The target is the acyl carrier protein from Hyalangium.

Target sequence: MHRLEPAPRRGPALDRDELVAWMQDAIREIRLDLSREQVEEEASLVHDLGFDSLALEGLMARVKARFPSVDLTPWYMRAAQHGQDSLATLVDFLLQMDARNPPREGDET

Starting nanobody, numbered sequentially along the chain: QVQLVESGGGLVQPGGSLRLSCAASGIIFSKYFMGWYRQAPGKQRELVARSLSLLLSEYADSVKGRFTISRDNDKSTVYLQMNSLKPEDTAVYYCNILRAFPTGRDEDESWGQGTQVTVSS

Predicted starting complex, target first:
């Protein structure tokens, strides 16, 4: 434990509803032309929302900034090659990775 | 149509380095995964390294830390920098392109002709 003050409380694992909302905001910041109603969980980023490779890289960069330890390759392969490219698939992937790698205590780096 | 021009193979001593290049024409470069496979005599062709995007690359475990894949979108070229070469890296190396979002057409995937890499003293 490298922090001197007590943690306010131990938070639970990632909250799915929070992560969905965060992802919706990230998507709309990349694609300012999309309305909140268009960015549904099950909408295909490529086929429904018109994401090209640069927009997908922008989204992955934002996800990497928040989750620097996560390897996005498995999700991107499924999204690109198998059409599993909705916001929900990315959120569920991140939740799965978090459950396999619970928060590390005392590691600040 | 899609054309792949490979270069950079050759004979090198153990511990040496080579840089493979594959220039691709007739495609929108950002829409493709681009990479290198290799095949040694009597073995199956295996993935060596693949650039999925500017952010994501994948490597065979046997080459991690020694090989680096990169792409130059302006020159429509993918490179494989091979350092600390070992005799077991001896193989024919094939450039491969694969459309990230397939159309189901023949041009979704293409292969180079192969270039020989030989690591021997």
């Amino acid at each position: 434990m490298h922090r001197l003050e007590p943690a306010p409380r131990r938070g639970p694992a990632l909250d799915r509803d929070e992560l969905v909302a965060w992802m919706q905001d990230a998507i709309r910041e990349i694609r300012l032309d999309l309305s909140r109603e268009q960015v549904e969980e099950e909408a295909s980023l490529v086929h429904d929302l018109g994401f090209d490779s640069l927009a997908l890289e922008g989204l992955m960069a934002r996800v990497k900034a928040r989750f620097p330890s996560v390897d996005l390759t498995p999700w991107y392969m499924r999204a690109a090659q198998h059409g599993q490219d909705s916001l929900a698939t990315l959120v569920d992937f991140l939740l799965q990775m978090d459950a396999r790698n619970p928060p590390r205590e005392g590691d600040e780096t | 149509q899609v054309q792949l021009v490979e270069s950079g193979g050759g004979l090198v001593q153990p511990g040496g380095s080579l840089r493979l290049s594959c220039a691709a024409s007739g495609i929108i470069f950002s829409k493709y995964f681009m990479g290198w496979y290799r095949q040694a005599p009597g073995k199956q062709r295996e993935l060596v390294a693949r650039s999925l995007s500017l952010l994501l690359s994948e490597y065979a475990d046997s080459v991690k830390g020694r090989f680096t894949i990169s792409r130059d979108n302006d020159k429509s070229t993918v490179y494989l920098q091979m350092n600390s070469l070992k005799p077991e890296d001896t193989a024919v190396y094939y450039c491969n392109i694969l459309r990230a979002f397939p159309t189901g057409r023949d041009e979704d995937e293409s292969w180079g002709q192969g270039t020989q890499v030989t690591v021997s003293s």

All structures and outcomes here were computed, and none was measured in an assay.

Trial 1 changed the binder's Ala100 to Leu in CDR3, where alanine made a backbone hydrogen bond to target Gln81. Per the model, the mutation probably lowered affinity, and the starting design remained the current lead. Leucine kept the bond and added packing against target Ser53 and Ala80. The extra contact did not pay off, perhaps because a long side chain crowded this part of the interface.

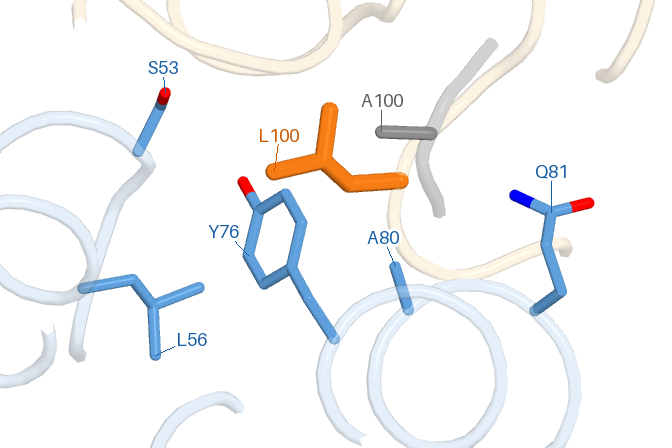
Ala100 to Leu near target Ser53, Ala80 and Gln81, with the old side chain gray, the new one orange and target residues blue. Throughout, dashed lines are the polar contacts of just the one model drawn; the text counts only contacts that most of the models share.

Trial 2 changed the binder's Leu56 to Tyr. This CDR2 leucine sat against a hydrophobic patch formed by target Met60, Leu72 and Tyr76. With tyrosine in place, affinity was predicted to fall sharply, so the mutation was dropped. The model could not place the variant reliably, leaving no contacts to interpret. One possibility is that the patch accommodated a polar hydroxyl poorly.

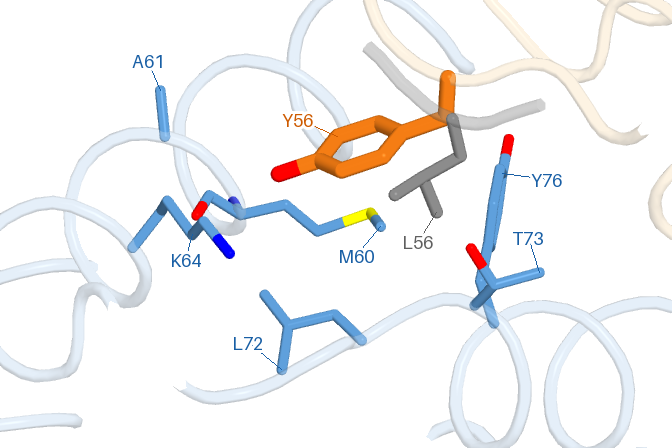
Leu56 to Tyr, with target Met60, Leu72 and Tyr76.

Trial 3 changed the binder's Ser53 to Ile in CDR2, where serine rested against target Glu57. The modelled binder gripped the target about the same, and serine stayed. Isoleucine reached target Met60 and Tyr76 as well as Glu57. Elsewhere, binder Glu58 and Phe101 gained contacts, while Leu55 lost its packing on target Glu57 and Ala100 lost its bond to target Gln81. The gains and losses may have cancelled.

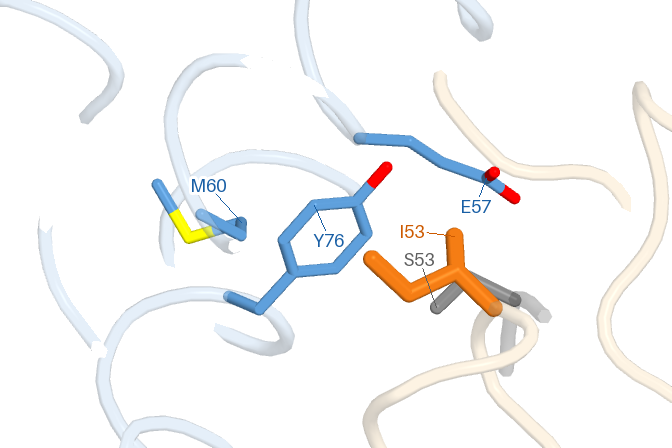
Ser53 to Ile, with target Glu57, Met60 and Tyr76.

Trial 4 combined Ser30 to Ile in the binder's CDR1 with Ala100 to Val in CDR3. The old residues made backbone hydrogen bonds to target Ser53 and Gln81, respectively. The pair was predicted to be favorable for binding, and this variant became the current lead. Both bonds survived, and Ile30 added packing against target Leu54. In CDR2, binder Ser53 and Leu55 formed hydrogen bonds to target Glu57, and Glu58 met target Thr73. Beta-branched side chains restrict the backbone and may have steadied the loops, but neither mutation could be credited separately.

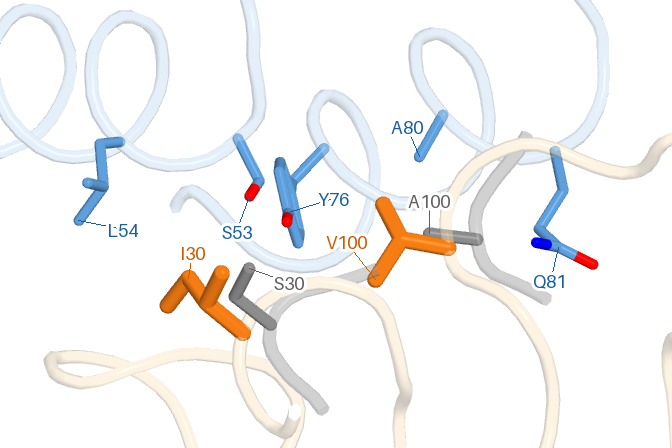
Ser30 to Ile and Ala100 to Val, with target Ser53, Leu54 and Gln81.

Trial 5 paired Lys31 to Asn in the binder's CDR1 with Phe101 to Tyr in CDR3. The lysine only grazed target Ser53, whereas the phenylalanine nestled among target Val46, Asp52, Ser53, Leu56 and Ala80. Taken together, the mutations appeared to disfavor binding strongly in the model, and neither was kept. Asn31 formed a hydrogen bond to target Ser53, but binder Ile30 lost its own, and Tyr101 retained only target Val46 and Ala80. The hydroxyl may have unseated the ring, although the asparagine could share the blame.

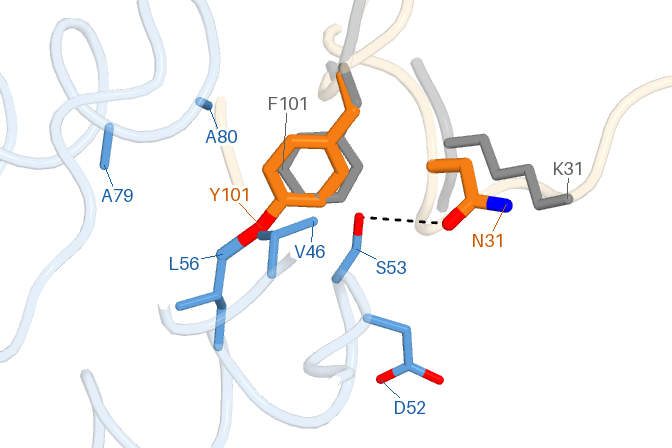
Lys31 to Asn and Phe101 to Tyr, with target Val46, Asp52, Ser53, Leu56 and Ala80.

Trial 6 changed Leu52 to Pro and Leu54 to Glu, both in the binder's CDR2. Leu52 lay against target Thr73, Tyr76 and Met77, while Leu54 touched target Glu57 and hydrogen-bonded to it through the backbone. According to the model, the pair probably cost a great deal of affinity, and it was discarded. Proline lost target Thr73, the new glutamate kept only the backbone bond, and binder Leu55 lost its bond to target Glu57. Proline could have distorted the loop, or the neighboring glutamates could have repelled each other.

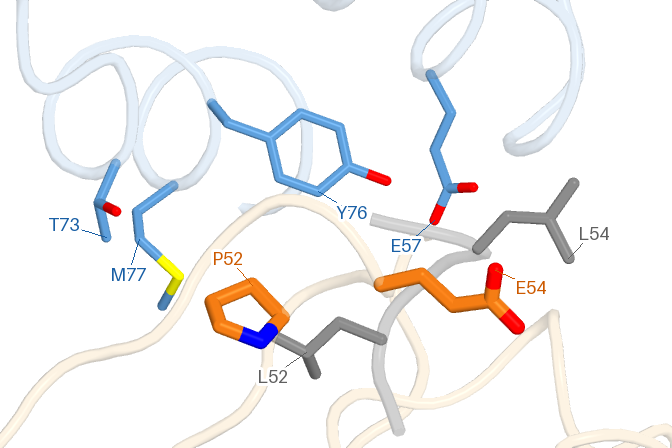
Leu52 to Pro and Leu54 to Glu, with target Glu57, Thr73, Tyr76 and Met77.

Trial 7 combined Arg99 to Thr with Val100 to Leu in the binder's CDR3. Both old residues made backbone hydrogen bonds to target Gln81. With these substitutions, affinity was expected to decrease steeply, and the current lead stood. No dependable binding geometry emerged. Leucine at 100 had already been unfavorable in trial 1, so it may have contributed, but the threonine's share was unknown.

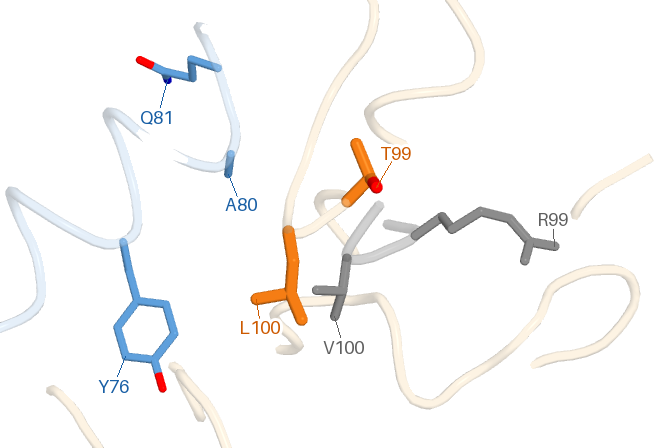
Arg99 to Thr and Val100 to Leu, with target Tyr76, Ala80 and Gln81.

Trial 8 changed the binder's Ser53 to Asn. In the current lead, this serine hydrogen-bonded to target Glu57 and touched target Tyr76. With asparagine, the binder was predicted to grip the target better, making this the current lead. Asn53 simply packed against target Glu57, so the contacts did not explain the gain. Asparagine readily adopts turn conformations and may have suited the shape of CDR2.

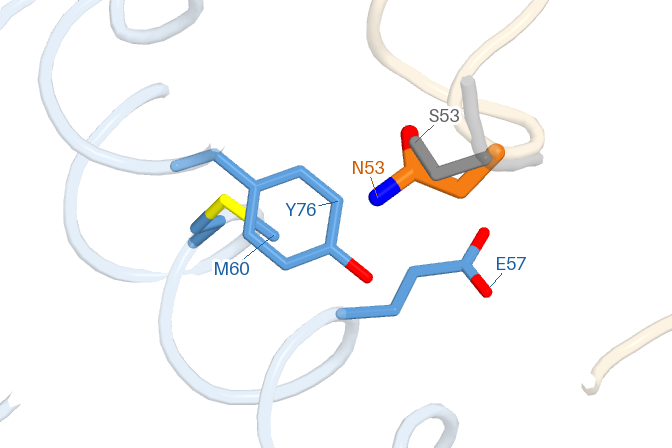
Ser53 to Asn, with target Glu57, Met60 and Tyr76.

Trial 9 changed the binder's Arg99 to Glu, reversing the charge of a residue whose backbone bonded to target Gln81. The mutation was computed to be highly unfavorable for binding, and arginine was retained. Glu99 made no lasting contact with the target. Binder Phe33, Val100 and Phe101 picked up contacts, but Leu52, Leu55 and Leu56 lost target Thr73, Ala61 and Leu72, respectively. Arginine may have supported the CDR3 conformation, and an added negative charge may also have suited this acidic target poorly.

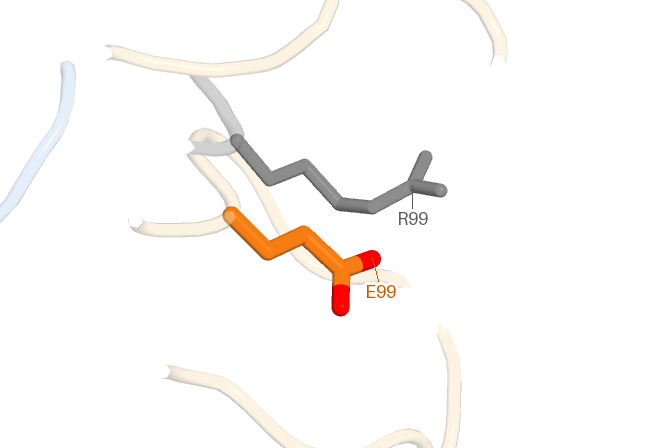
Arg99 to Glu, with no target residue close enough to be drawn.

Trial 10 changed the binder's Ile30 to Thr. In the current lead, this CDR1 residue's contact was a backbone hydrogen bond to target Ser53. Taken on its own, the mutation appeared to favor binding in the model, and the variant took over as the current lead. Threonine kept the bond and packed against target Leu54. It is beta-branched like isoleucine but smaller and more polar, which may have fitted better beside the target's serine.

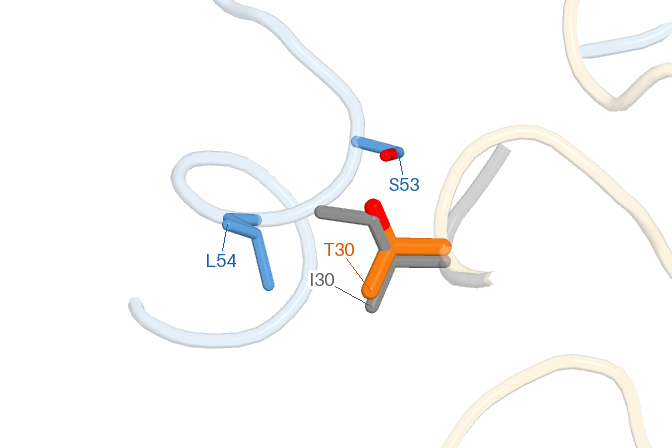
Ile30 to Thr, with target Ser53 and Leu54.

Trial 11 changed the binder's Leu52 to Tyr, at the CDR2 position covering target Thr73, Tyr76 and Met77. Per the model, this probably lowered affinity, so leucine stayed. Tyrosine touched the same target residues, but binder Glu58 lost contact with target Thr73. The larger, stiffer ring may have nudged the neighboring part of the loop away.

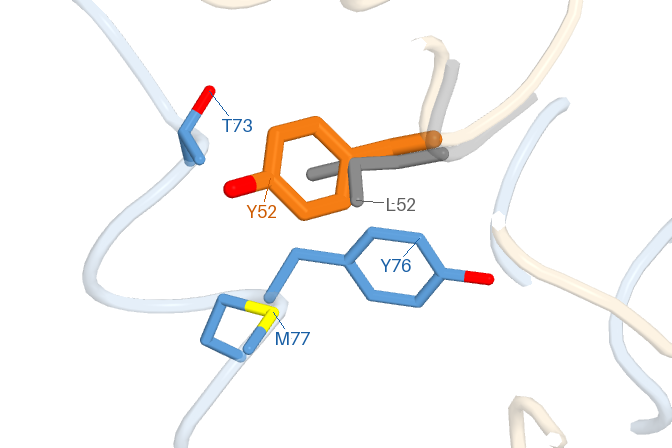
Leu52 to Tyr, with target Thr73, Tyr76 and Met77.

Trial 12 changed the binder's Leu56 to Phe, on the patch of target Met60, Leu72 and Tyr76. With this mutation, predicted affinity roughly stayed put, and the current lead was unchanged. The ring kept target Met60 and Leu72 and traded Tyr76 for Lys64 and Asp71, while binder Phe33 gained target Ala80. The site seemed to tolerate a nonpolar ring, suggesting that tyrosine's hydroxyl was the trouble in trial 2, although that trial used an earlier design.

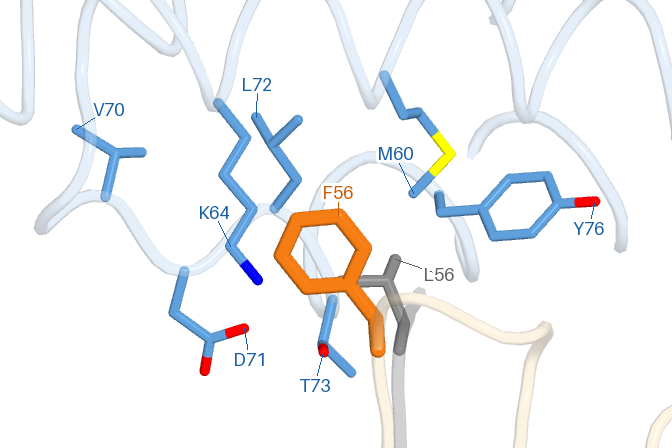
Leu56 to Phe, with target Met60, Lys64, Asp71, Leu72 and Tyr76.

Trial 13 changed the binder's Phe33 to Ile in CDR1, where the ring spanned target Tyr76, Met77 and Gln81. With isoleucine, the modelled binder gripped the target worse, and the mutation was set aside. Only the contact with target Met77 remained. Binder Leu52 gained a backbone hydrogen bond to target Tyr76, but this apparently could not replace the coverage of a broad, flat ring.

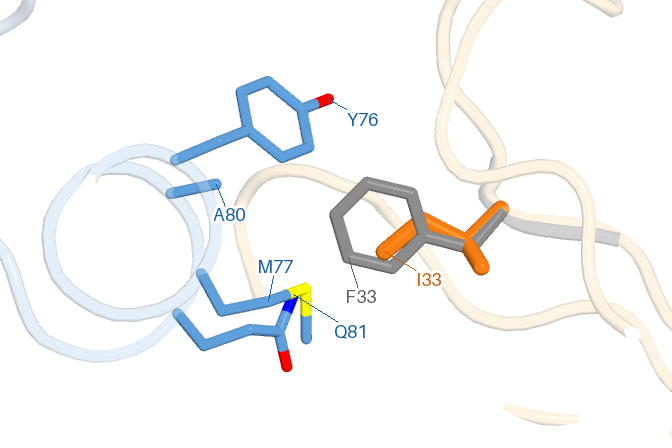
Phe33 to Ile, with target Tyr76, Met77 and Gln81.

Trial 14 changed the binder's Asn53 to Leu, replacing the side chain that leaned on target Glu57. This was predicted to be very unfavorable for binding, and asparagine stayed. Leucine touched target Glu57 and Tyr76, and binder Arg50 reached target Met77. However, binder Thr30 lost target Leu54, and binder Leu55 lost target Met60. Since isoleucine had been neutral against serine in the starting design, hydrophobicity alone seemed an unlikely cause. Leucine's particular shape may have shifted the fit.

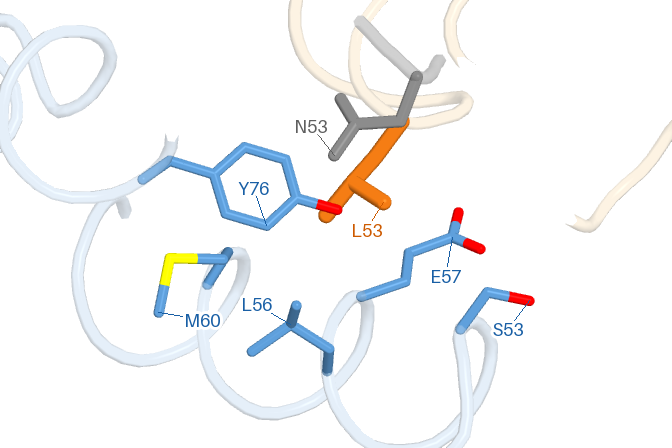
Asn53 to Leu, with target Glu57, Met60 and Tyr76.

Trial 15 changed the binder's Leu56 to Lys, again at the patch of target Met60, Leu72 and Tyr76. By itself, the mutation appeared to disfavor binding heavily in the prediction, and it was rejected. The model found no trustworthy arrangement for the complex. Putting a charge against hydrophobic residues is usually costly, and a need for nonpolar chemistry would fit the tyrosine and phenylalanine results too.

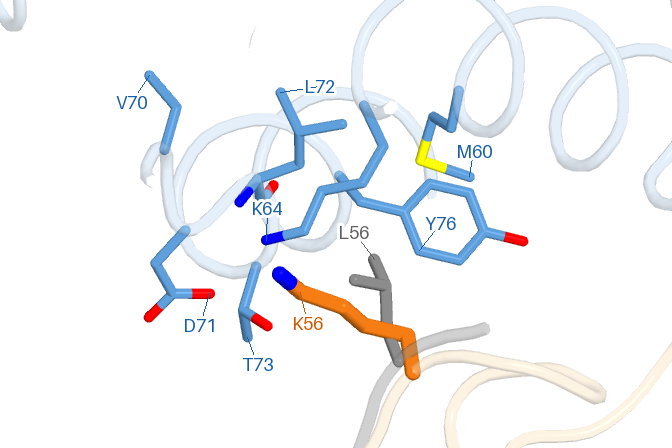
Leu56 to Lys, laid onto the earlier design's pose, with target Met60, Lys64, Leu72 and Tyr76.

Trial 16 changed the binder's Leu52 to Val, shortening the side chain that contacted target Thr73, Tyr76 and Met77. Per the model, this probably lowered affinity by a large margin, and leucine was kept. Valine reached only target Tyr76, with binder Arg50 now touching target Met77. Valine, like proline, seemed too short to span this surface, while tyrosine had covered it but was probably too bulky.

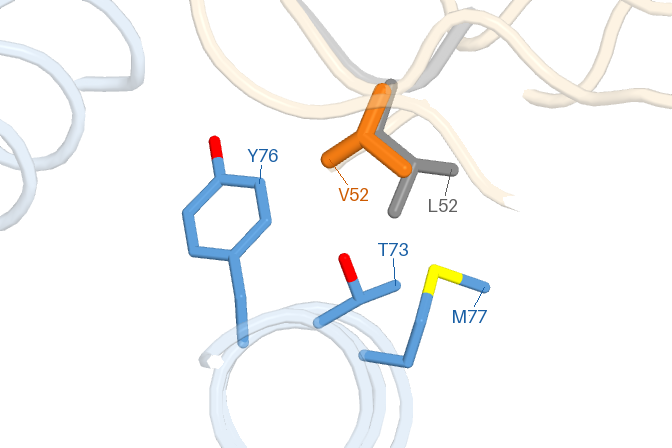
Leu52 to Val, with target Thr73, Tyr76 and Met77.

Trial 17 combined Ser57 to Thr in the binder's CDR2 with Val100 to Lys in CDR3. The serine just brushed target Thr73, and the valine made a backbone hydrogen bond to target Gln81. With both in place, affinity was expected to drop substantially, so the current lead held. Thr57 remained peripheral, while Lys100 kept the bond and formed a salt bridge with target Glu57. However, binder Thr30 lost target Ser53 and Leu54, and binder Leu55 lost target Met60. The long lysine may have displaced these contacts, though its effect was not isolated.

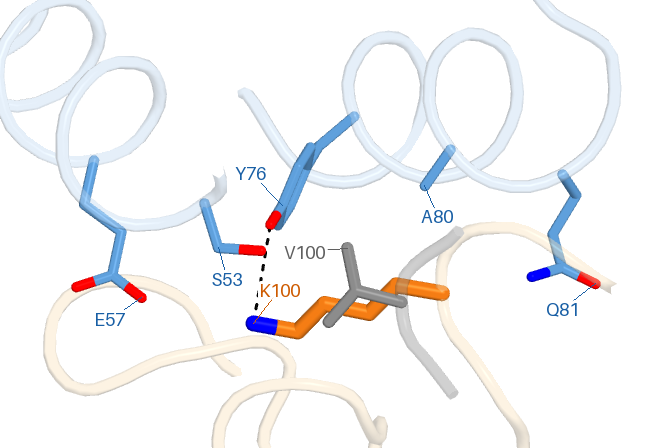
Val100 to Lys, with target Ser53, Glu57 and Gln81.

The best design overall came from trial 10 and carried Ser30 to Thr, Ser53 to Asn and Ala100 to Val. It was predicted to bind far better than the starting nanobody, with a confidently modelled interface.

Final sequence: QVQLVESGGGLVQPGGSLRLSCAASGIIFTKYFMGWYRQAPGKQRELVARSLNLLLSEYADSVKGRFTISRDNDKSTVYLQMNSLKPEDTAVYYCNILRVFPTGRDEDESWGQGTQVTVSS

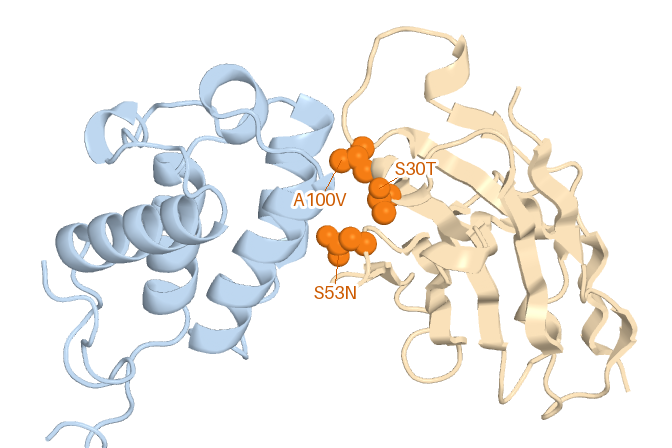
The whole final complex, with the target pale blue, the binder pale orange and the side chains that differ from the start as orange spheres.

Against this target, the predictions favored well-fitted nonpolar side chains on its helical surface. Binder position 52 did best with leucine across target Thr73, Tyr76 and Met77. Position 56 needed a nonpolar residue, leucine or phenylalanine, against target Met60 and Leu72, with binder Leu55 alongside on target Met60 and Ala61. Phenylalanine was preferred at binder position 33, over target Tyr76, Met77 and Gln81, and probably at 101, among target Val46, Leu56 and Ala80, though 101 was only changed as part of a pair.

Around that core, the model favored compact residues and intact backbone hydrogen bonds. That meant threonine at binder position 30 by target Ser53 and Leu54, asparagine at 53 by target Glu57, and binder Leu54 bonded to that same glutamate. Binder Arg99 and a small residue at 100, valine in the best design, held target Gln81.

The predictions argued against tyrosine or lysine at binder position 56, shorter or bulkier replacements at 52, leucine at 53, glutamate at 99 and long side chains at 100. A new contact, even a salt bridge, was no guarantee of better predicted binding when existing contacts were lost along the way.